Engineer: The starting design is a 114-residue nanobody against a glyoxalase family protein from Pseudomonadota. How does it sit?

Target sequence: MTLSIRTHGIILGTENYEACVAFYRDVIGLPVWYDKGHLVCLRFGDGYLMIESGGVARNGRKAQSENPTMLRFNVTDVDQAAEALIAKGVTVDVTRFDWGTVGTFVDPDGNACELKDADDPYFQR

Starting binder: QVQLVESGGGLVQVGGSLRLSCVVSGSIDDSFGMGWYRQAPGKRREMVADIVSFGRKEYAGSVKGRFTISRDNAKKTSYLQMNNVKPEDTGVYYCRLRGSPGYWGQGTQVTVSS

Computed backbone of the complex, before any changes:
Amino acid sequence: MTLSIRTHGIILGTENYEACVAFYRDVIGLPVWYDKGHLVCLRFGDGYLMIESGGVARNGRKAQSENPTMLRFNVTDVDQAAEALIAKGVTVDVTRFDWGTVGTFVDPDGNACELKDADDPYFQR
Amino acid sequence: QVQLVESGGGLVQVGGSLRLSCVVSGSIDDSFGMGWYRQAPGKRREMVADIVSFGRKEYAGSVKGRFTISRDNAKKTSYLQMNNVKPEDTGVYYCRLRGSPGYWGQGTQVTVSS
Repeated sequence: MTLSIRTHGIILGTENYEACVAFYRDVIGLPVWYDKGHLVCLRFGDGYLMIESGGVARNGRKAQSENPTMLRFNVTDVDQAAEALIAKGVTVDVTRFDWGTVGTFVDPDGNACELKDADDPYFQR
Repeated sequence: QVQLVESGGGLVQVGGSLRLSCVVSGSIDDSFGMGWYRQAPGKRREMVADIVSFGRKEYAGSVKGRFTISRDNAKKTSYLQMNNVKPEDTGVYYCRLRGSPGYWGQGTQVTVSS
């Protein structure tokens, strides 16, 4: 029997819970799906990002061994999105490769995040 | 503050080899990538090689098969092995640590002579 998966989601444990909620809800702009007071579930494309208390924060980006996952936000225009985040106080490193442009940044806990083109031919297939 | 110090540049004959090193004062495990860029006189700085997220290596088409990037996390060092160099490889080579924030080295000159 194959699993019948109805949706997808990410649960993000956060030490700086209020700052991380504000970051994803207000700076990134993910719509609130529901808020239970001790967690917030945000719409994230066709799935969800649930933010809960209980993580460990670091100054700067967590080591890859500690955080081997990256939240990718596919956008129409990486440069425009990066400018918007920078205007809201986020440090974004924009890098151009032959296959596309990425903008890397961290959330308030040091979790890895990335802006990427939605138009990448390999992604659009 | 993280500092990057390049070394190993210099004069090399066409077809020769040269190894560049970049020592990082901080950890490289918490970066978004680590790589090498170059800038020839009158040209924009261009990517040469990068170890991107999760360890995959990327190369500019002009250096594929000739250059090899590597890193040693314990020594906090990135290497660029340059083989079969060509005159168009002449330029200032910069080490880059991609992150939030990102960091650049001050550059090391590579000159390819016939």

Analyst: All three CDR loops make contact. Numbering each chain sequentially, binder Phe32 in CDR1 nestles against the target's strands and neighbouring loops. CDR2 reaches target Pro68, Met70, Phe97 and Trp99, while CDR3 hydrogen-bonds to target Thr91, Asp93 and Thr95. Every structure and binding effect here is computed, not measured.

Engineer: The first trial is R56D in CDR2, where the arginine grazes target Trp99. Tell me plainly whether it helps or harms binding.

Analyst: Neither, really, in the prediction. The aspartate has no steady contact. Elsewhere, binder Met47 meets target Phe97 and binder Gly61 gains a backbone hydrogen bond to target Asp98, but the starting design remains the baseline.

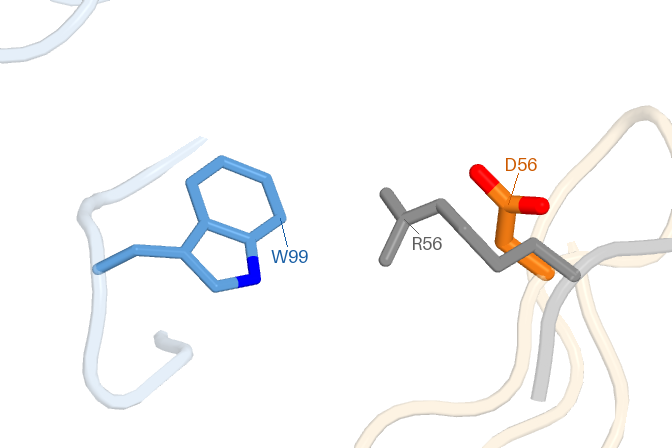
R56D beside target Trp99, with the old side chain gray, the new one orange and the target blue. In every panel, a dashed line is a polar contact in that particular model; some don't hold up in repeat predictions, and the text doesn't count them.

Engineer: Binder Phe32 rests against target Arg61, Met70, Thr104, Phe105, Val106 and Ala112. Does F32V weaken binding?

Analyst: Yes, predicted binding falls sharply, and no reliable pose emerges. Valine is hydrophobic too, but probably too short to fill the ring's space.

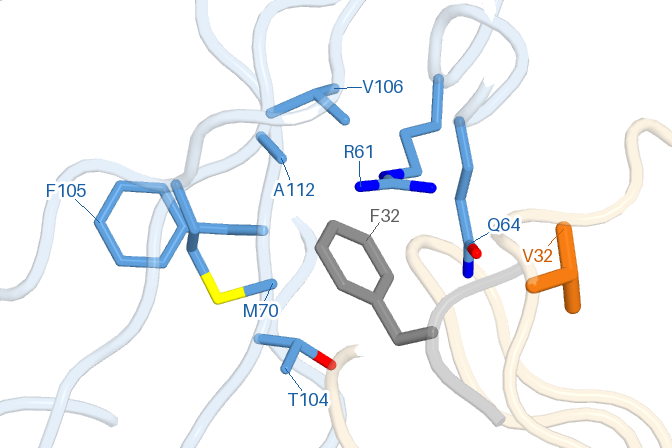
F32V overlaid on the baseline pose, near target Arg61, Met70 and Phe105.

Engineer: Is F32G, which removes that same side chain altogether, a favourable substitution?

Analyst: No, it is predicted to be very unfavourable, with no dependable placement. Glycine likely leaves the site empty and loosens the loop.

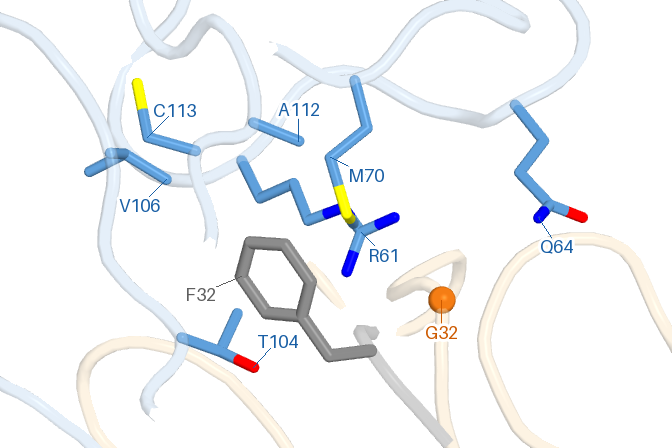
F32G among target Arg61, Met70, Val106 and Ala112.

Engineer: Binder Arg98 in CDR3 lies against target Thr95. Does R98D help or harm?

Analyst: It harms modelled binding badly, leaving the pose uncertain. Aspartate has less reach, and its negative charge may be repelled by nearby target Asp93.

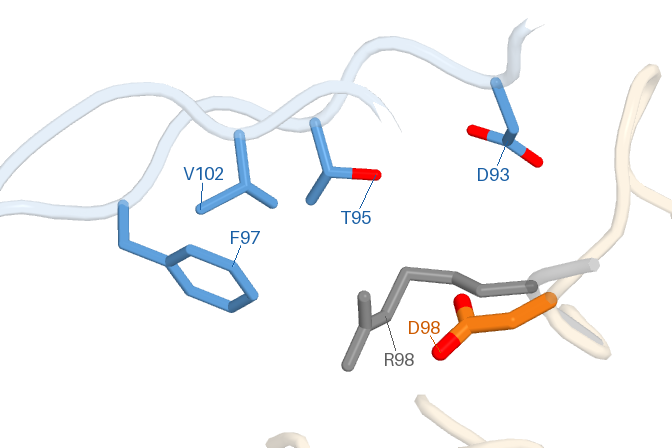
R98D overlaid on the baseline pose, near target Asp93 and Thr95.

Engineer: Binder Ser53 brushes target Gln64 and Met70, and binder Gly99 has a backbone hydrogen bond to target Asp93. Do S53T and G99M together weaken binding?

Analyst: Yes, greatly, by prediction, and the binder has no convincing position. A side chain at 99 might obstruct the backbone's close approach, though threonine's branch could also contribute.

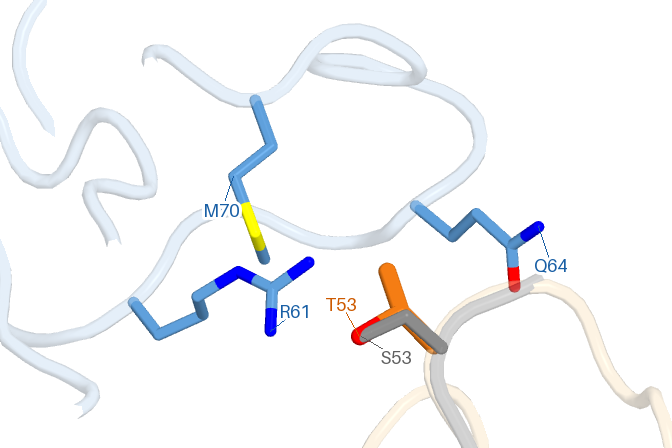
S53T beside target Arg61, Gln64 and Met70.

Engineer: Binder Asp50 lightly touches target Phe97, and binder Arg98 leans on target Thr95. Is D50K with R98H favourable?

Analyst: No, the computed result is far worse, without a trustworthy pose. Reversing a charge and shortening the arginine could each disturb the fit, and their effects cannot be separated.

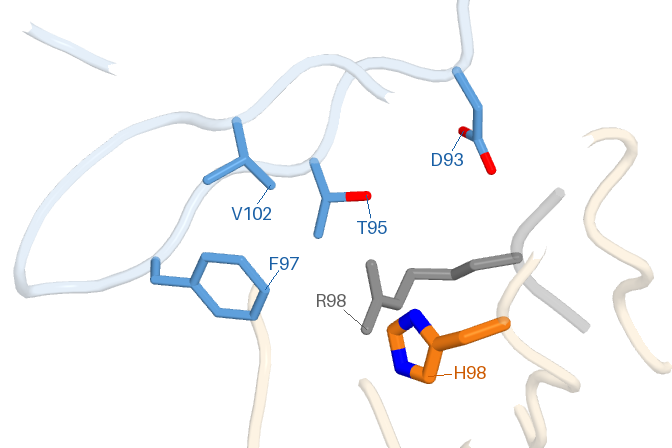
R98H near target Asp93, Thr95 and Phe97.

Engineer: S53D comes with P101I. The serine skims target Gln64 and Met70, and the CDR3 proline skims target Thr91. Help or harm?

Analyst: Harm: predicted binding is weaker and the placement unclear. Such faint original contacts explain little, though proline may help hold CDR3 in shape.

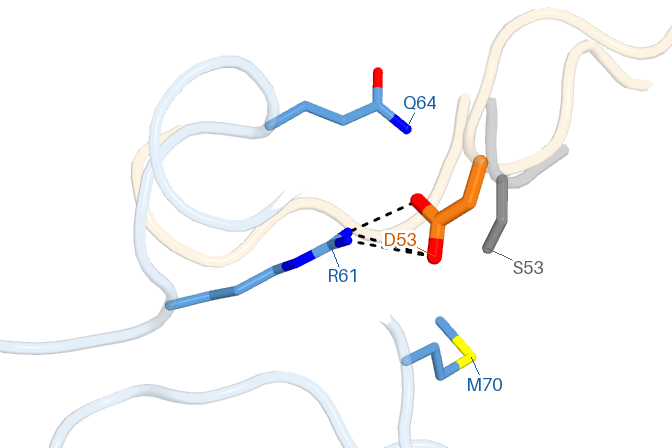
S53D beside target Arg61, Gln64 and Met70.

Engineer: Binder Phe54 in CDR2 covers target Pro68 and Met70. Does F54M weaken binding?

Analyst: No, modelled binding looks about the same, so the baseline stays. Methionine only brushes target Gln64 and Pro68, while binder Met47 gains contact with target Phe97, perhaps offsetting the lost packing.

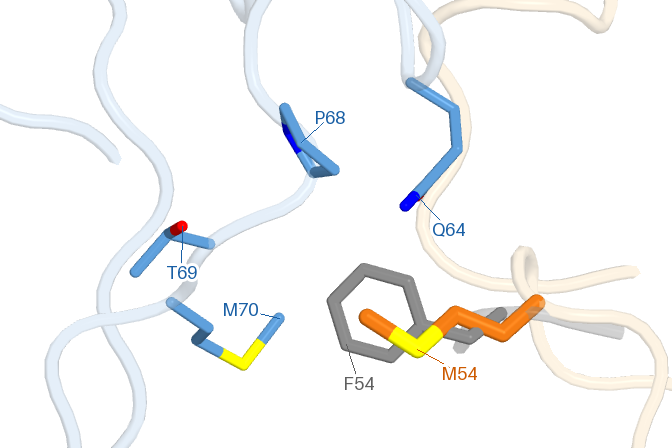
F54M near target Gln64, Pro68 and Met70.

Engineer: F54P replaces that same ring, while S100G removes a serine that hydrogen-bonds to the backbone of target Thr91. Is the pair favourable?

Analyst: No, strongly unfavourable in the prediction, with no settled pose. Proline may distort CDR2 and glycine may slacken CDR3, but neither is tested alone.

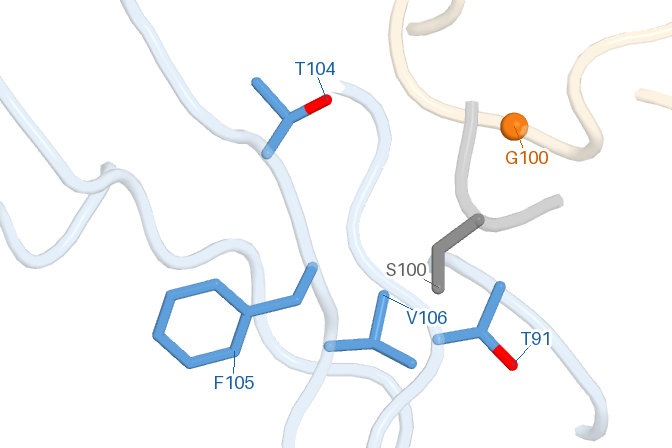
S100G overlaid on the baseline pose, near target Thr91 and Phe105.

Engineer: F32Y adds a hydroxyl to the ring that contacts target Met70, Val106 and their neighbours. Tell me whether it helps or harms.

Analyst: It harms predicted binding severely, and no pose is credible. The site may lack room or a hydrogen-bond partner for the hydroxyl.

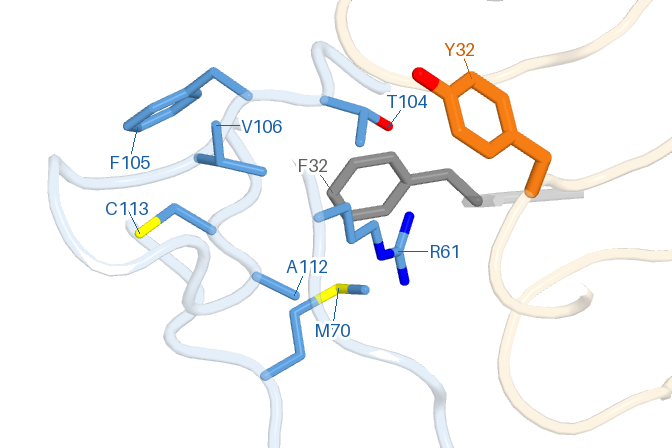
F32Y among target Met70, Val106, Ala112 and Cys113.

Engineer: Does F32H, putting a different ring among those same target residues, weaken binding?

Analyst: Yes, a large loss is expected, with the pose unresolved. Histidine is smaller and more polar, which suggests that aromatic character alone is insufficient.

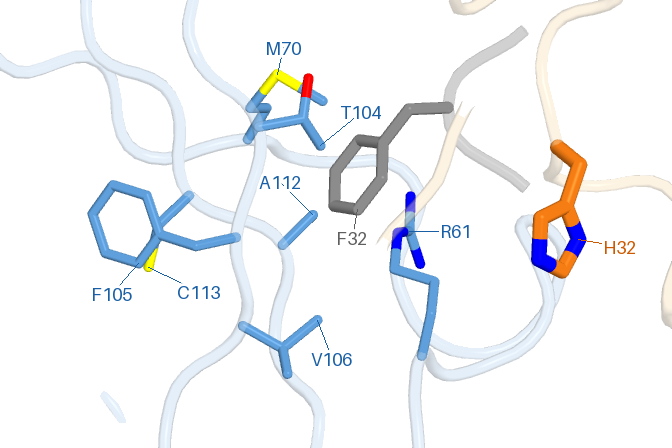
F32H among target Arg61, Met70, Phe105 and Ala112.

Engineer: Binder Arg56 and Pro101 only graze target Trp99 and Thr91, respectively. Is R56K with P101D favourable?

Analyst: No, it is computed to be far worse, with no reliable placement. Since position 56 tolerates aspartate, P101D is the likelier cause, perhaps through loop shape or added charge, but it is not isolated.

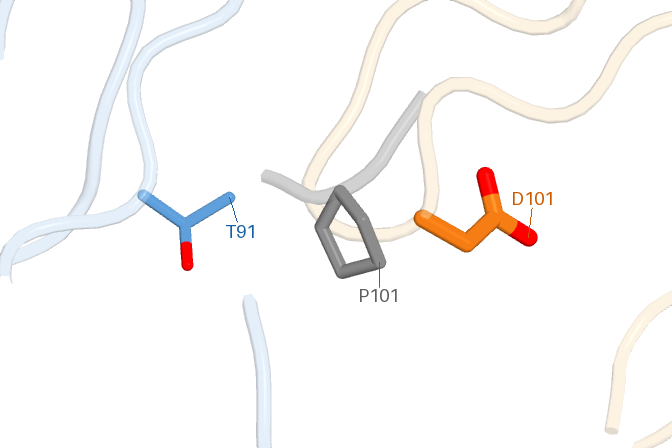
P101D overlaid on the baseline pose, beside target Thr91.

Engineer: F32L changes the ring by target Met70 and Val106, and R56I changes the arginine by target Trp99. Together, do they help or harm?

Analyst: They do great harm in the prediction, and the pose is uncertain. Leucine probably cannot reproduce the flat ring's fit, consistent with the other substitutions at 32, although R56I may contribute.

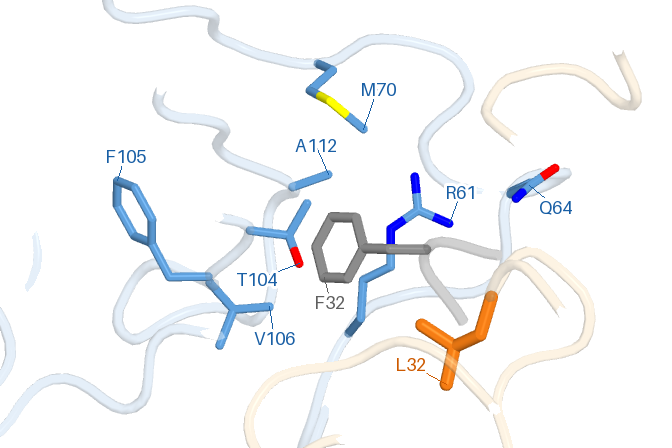
F32L overlaid on the baseline pose, near target Met70, Phe105 and Val106.

Engineer: Binder Glu58 lies against target Trp99 and hydrogen-bonds to it. Binder Arg96 forms a salt bridge with target Asp93 and a hydrogen bond with target Thr95. Does E58L with R96N weaken binding?

Analyst: Yes, modelled binding drops steeply, with no dependable pose. Leucine's side chain cannot hydrogen-bond and asparagine cannot form a salt bridge, so either loss could matter.

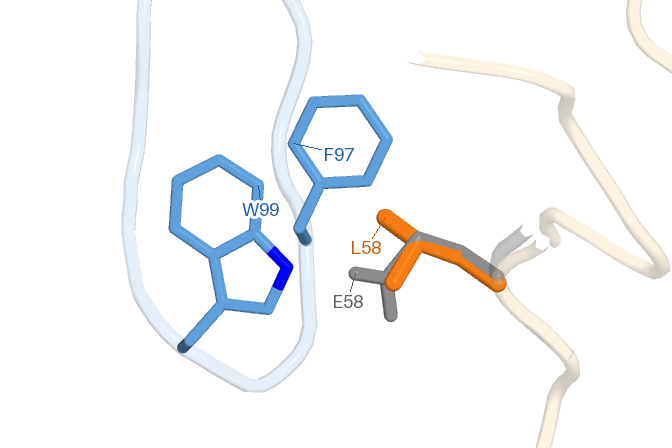
E58L overlaid on the baseline pose, beside target Phe97 and Trp99.

Engineer: Binder Ser53 brushes target Gln64 and Met70, and binder Ser100 bonds to the backbone of target Thr91. Is S53N with S100A favourable?

Analyst: Yes, the prediction is favourable, and the pair enters the baseline. Binder Asn53 hydrogen-bonds to target Arg61 and Gln64 and rests on target Met70. Binder Ala100 sits against target Thr91 and Phe105, while binder Phe32 loses its contact with the latter. Longer polar reach at 53 and nonpolar packing at 100 may both help, but neither can take sole credit.

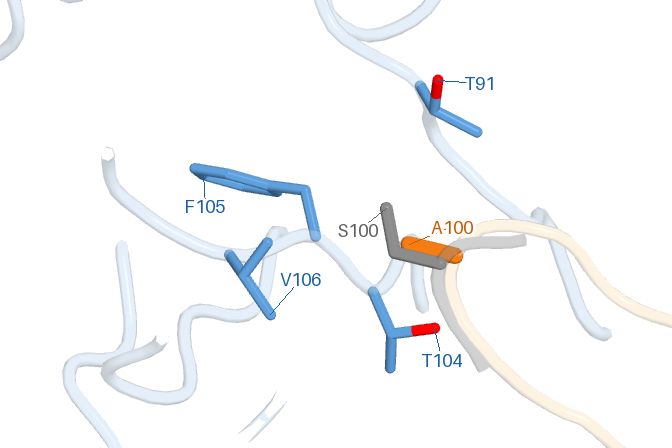
S100A near target Thr91, Thr104 and Phe105.

Engineer: On this baseline, binder Val52 in CDR2 presses against target Phe97. Does V52S help or harm?

Analyst: It helps predicted binding greatly and is carried forward. Yet the serine makes no steady target contact, binder Asp30 stops packing against target Arg61, and binder Asn53 stops packing against target Met70. The contacts do not explain the gain. Possibly the smaller residue lets its neighbours settle better.

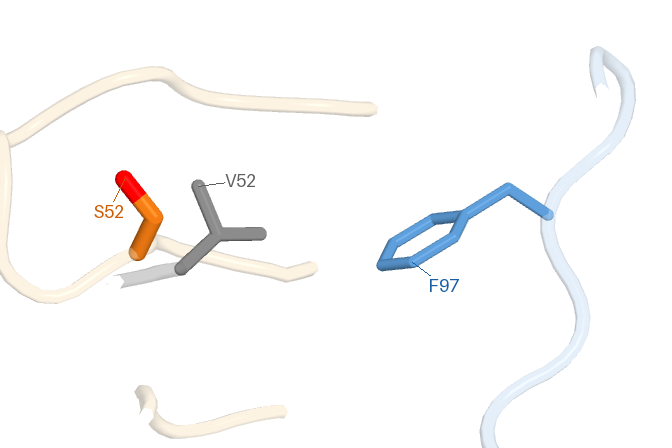
V52S beside target Phe97.

Engineer: Binder Gly99 now makes backbone hydrogen bonds to target Asp93 and Thr104. Does G99R weaken binding?

Analyst: Yes, heavily, according to the prediction, and no pose is convincing. As in the trial containing G99M, there may be no room for a long side chain.

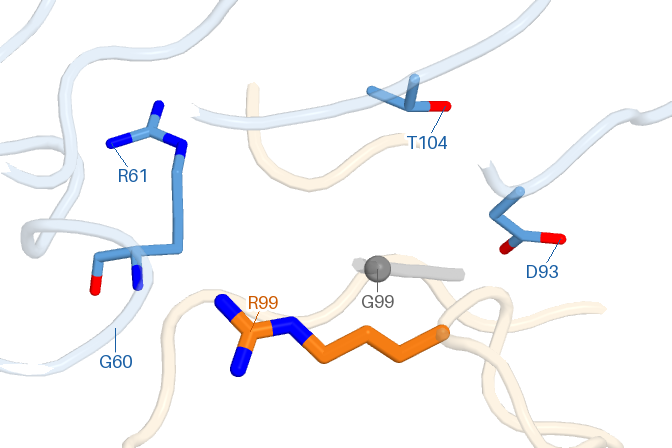
G99R near target Arg61, Asp93 and Thr104.

Engineer: Binder Asp29 in CDR1 shares a backbone-to-backbone hydrogen bond with target Gln64. Is D29S favourable?

Analyst: No, it is predicted to be far worse. The new serine bonds to the backbone of target Arg61 and touches target Ala63. Binder Asp30 gains a hydrogen bond to the backbone of target Gln64, and binder Ser31 bonds to and lies against target Arg61. However, binder Phe32 loses target Met70, Thr104 and Ala112. The loop seems to shift, gaining polar contacts at the cost of more valuable packing.

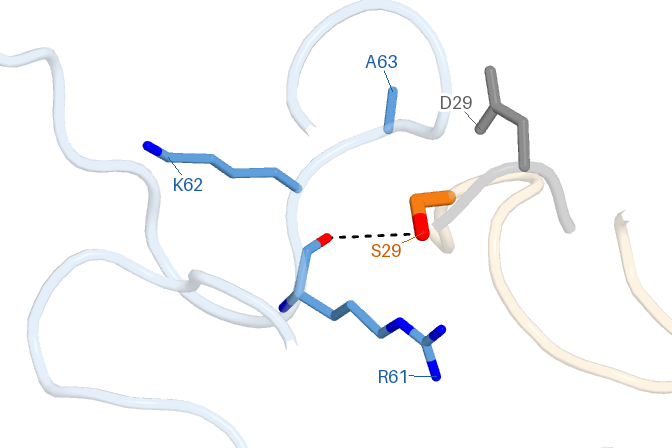
D29S beside target Arg61, Lys62 and Ala63.

Engineer: Binder Asp30 skims target Arg61, Lys62 and Ala63, while binder Phe54 now rests on target Gln64 and Pro68. Does D30E with F54T help or harm?

Analyst: It harms computed binding severely, leaving no clear pose. Threonine may be too short where phenylalanine and, earlier, methionine are accepted, but the longer acid could also disturb CDR1.

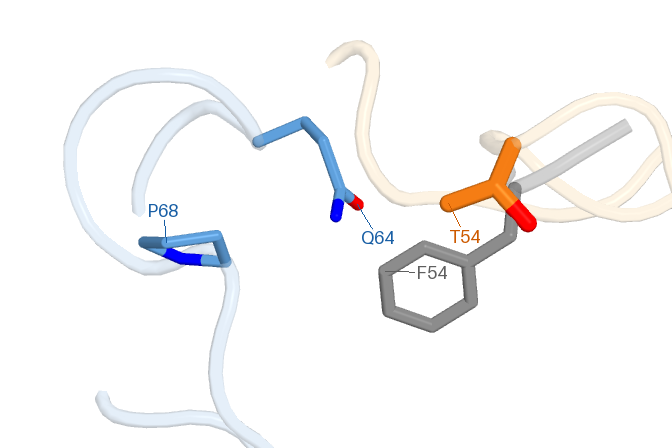
F54T overlaid on the baseline pose, beside target Gln64 and Pro68.

Engineer: Which design comes out best overall?

Analyst: The one carrying V52S, S53N and S100A. Its predicted binding is far better than the starting design's, and its interface is modelled with confidence.

Final binder: QVQLVESGGGLVQVGGSLRLSCVVSGSIDDSFGMGWYRQAPGKRREMVADISNFGRKEYAGSVKGRFTISRDNAKKTSYLQMNNVKPEDTGVYYCRLRGAPGYWGQGTQVTVSS

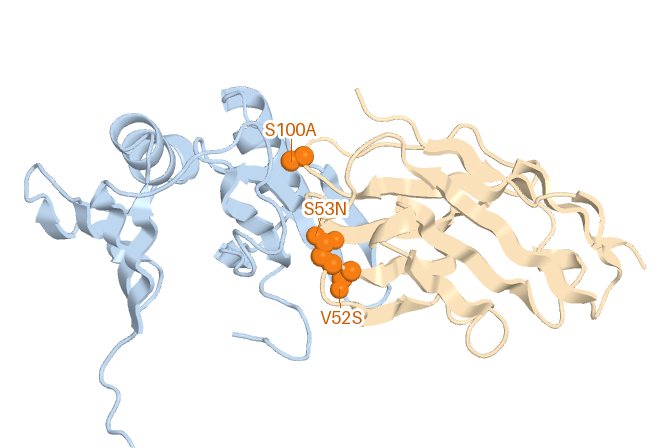
The whole final complex, with the target pale blue, the binder pale orange and the side chains changed by V52S, S53N and S100A as orange spheres.

Engineer: What does this target want from a binder?

Analyst: The predictions favour phenylalanine at binder position 32, against target Arg61, Met70, Thr104 and Ala112. In the binder's CDR3, they favour Arg96 pairing with target Asp93, Arg98 lying along target Thr95, and Gly99 bringing its backbone to target Asp93 and Thr104. Binder Ala100 and Pro101 add compact packing against target Phe105 and Thr91.

In CDR2, they favour a small serine at 52 and a sizeable hydrophobic residue at 54, by target Pro68. Asparagine at 53 is supported only together with alanine at 100, and is not among the final design's main contacts. Binder Met47, Asp50 and Glu58 gather around target Phe97, with the glutamate also bonding to target Trp99.

They argue against replacing binder Phe32, even with another ring, or trading its packing for hydrogen bonds, as D29S appears to do. They also disfavour an acid at 98 and bulk at 99. Paired substitutions suggest, less certainly, keeping binder Glu58, Arg96 and Pro101 and avoiding proline or threonine at 54.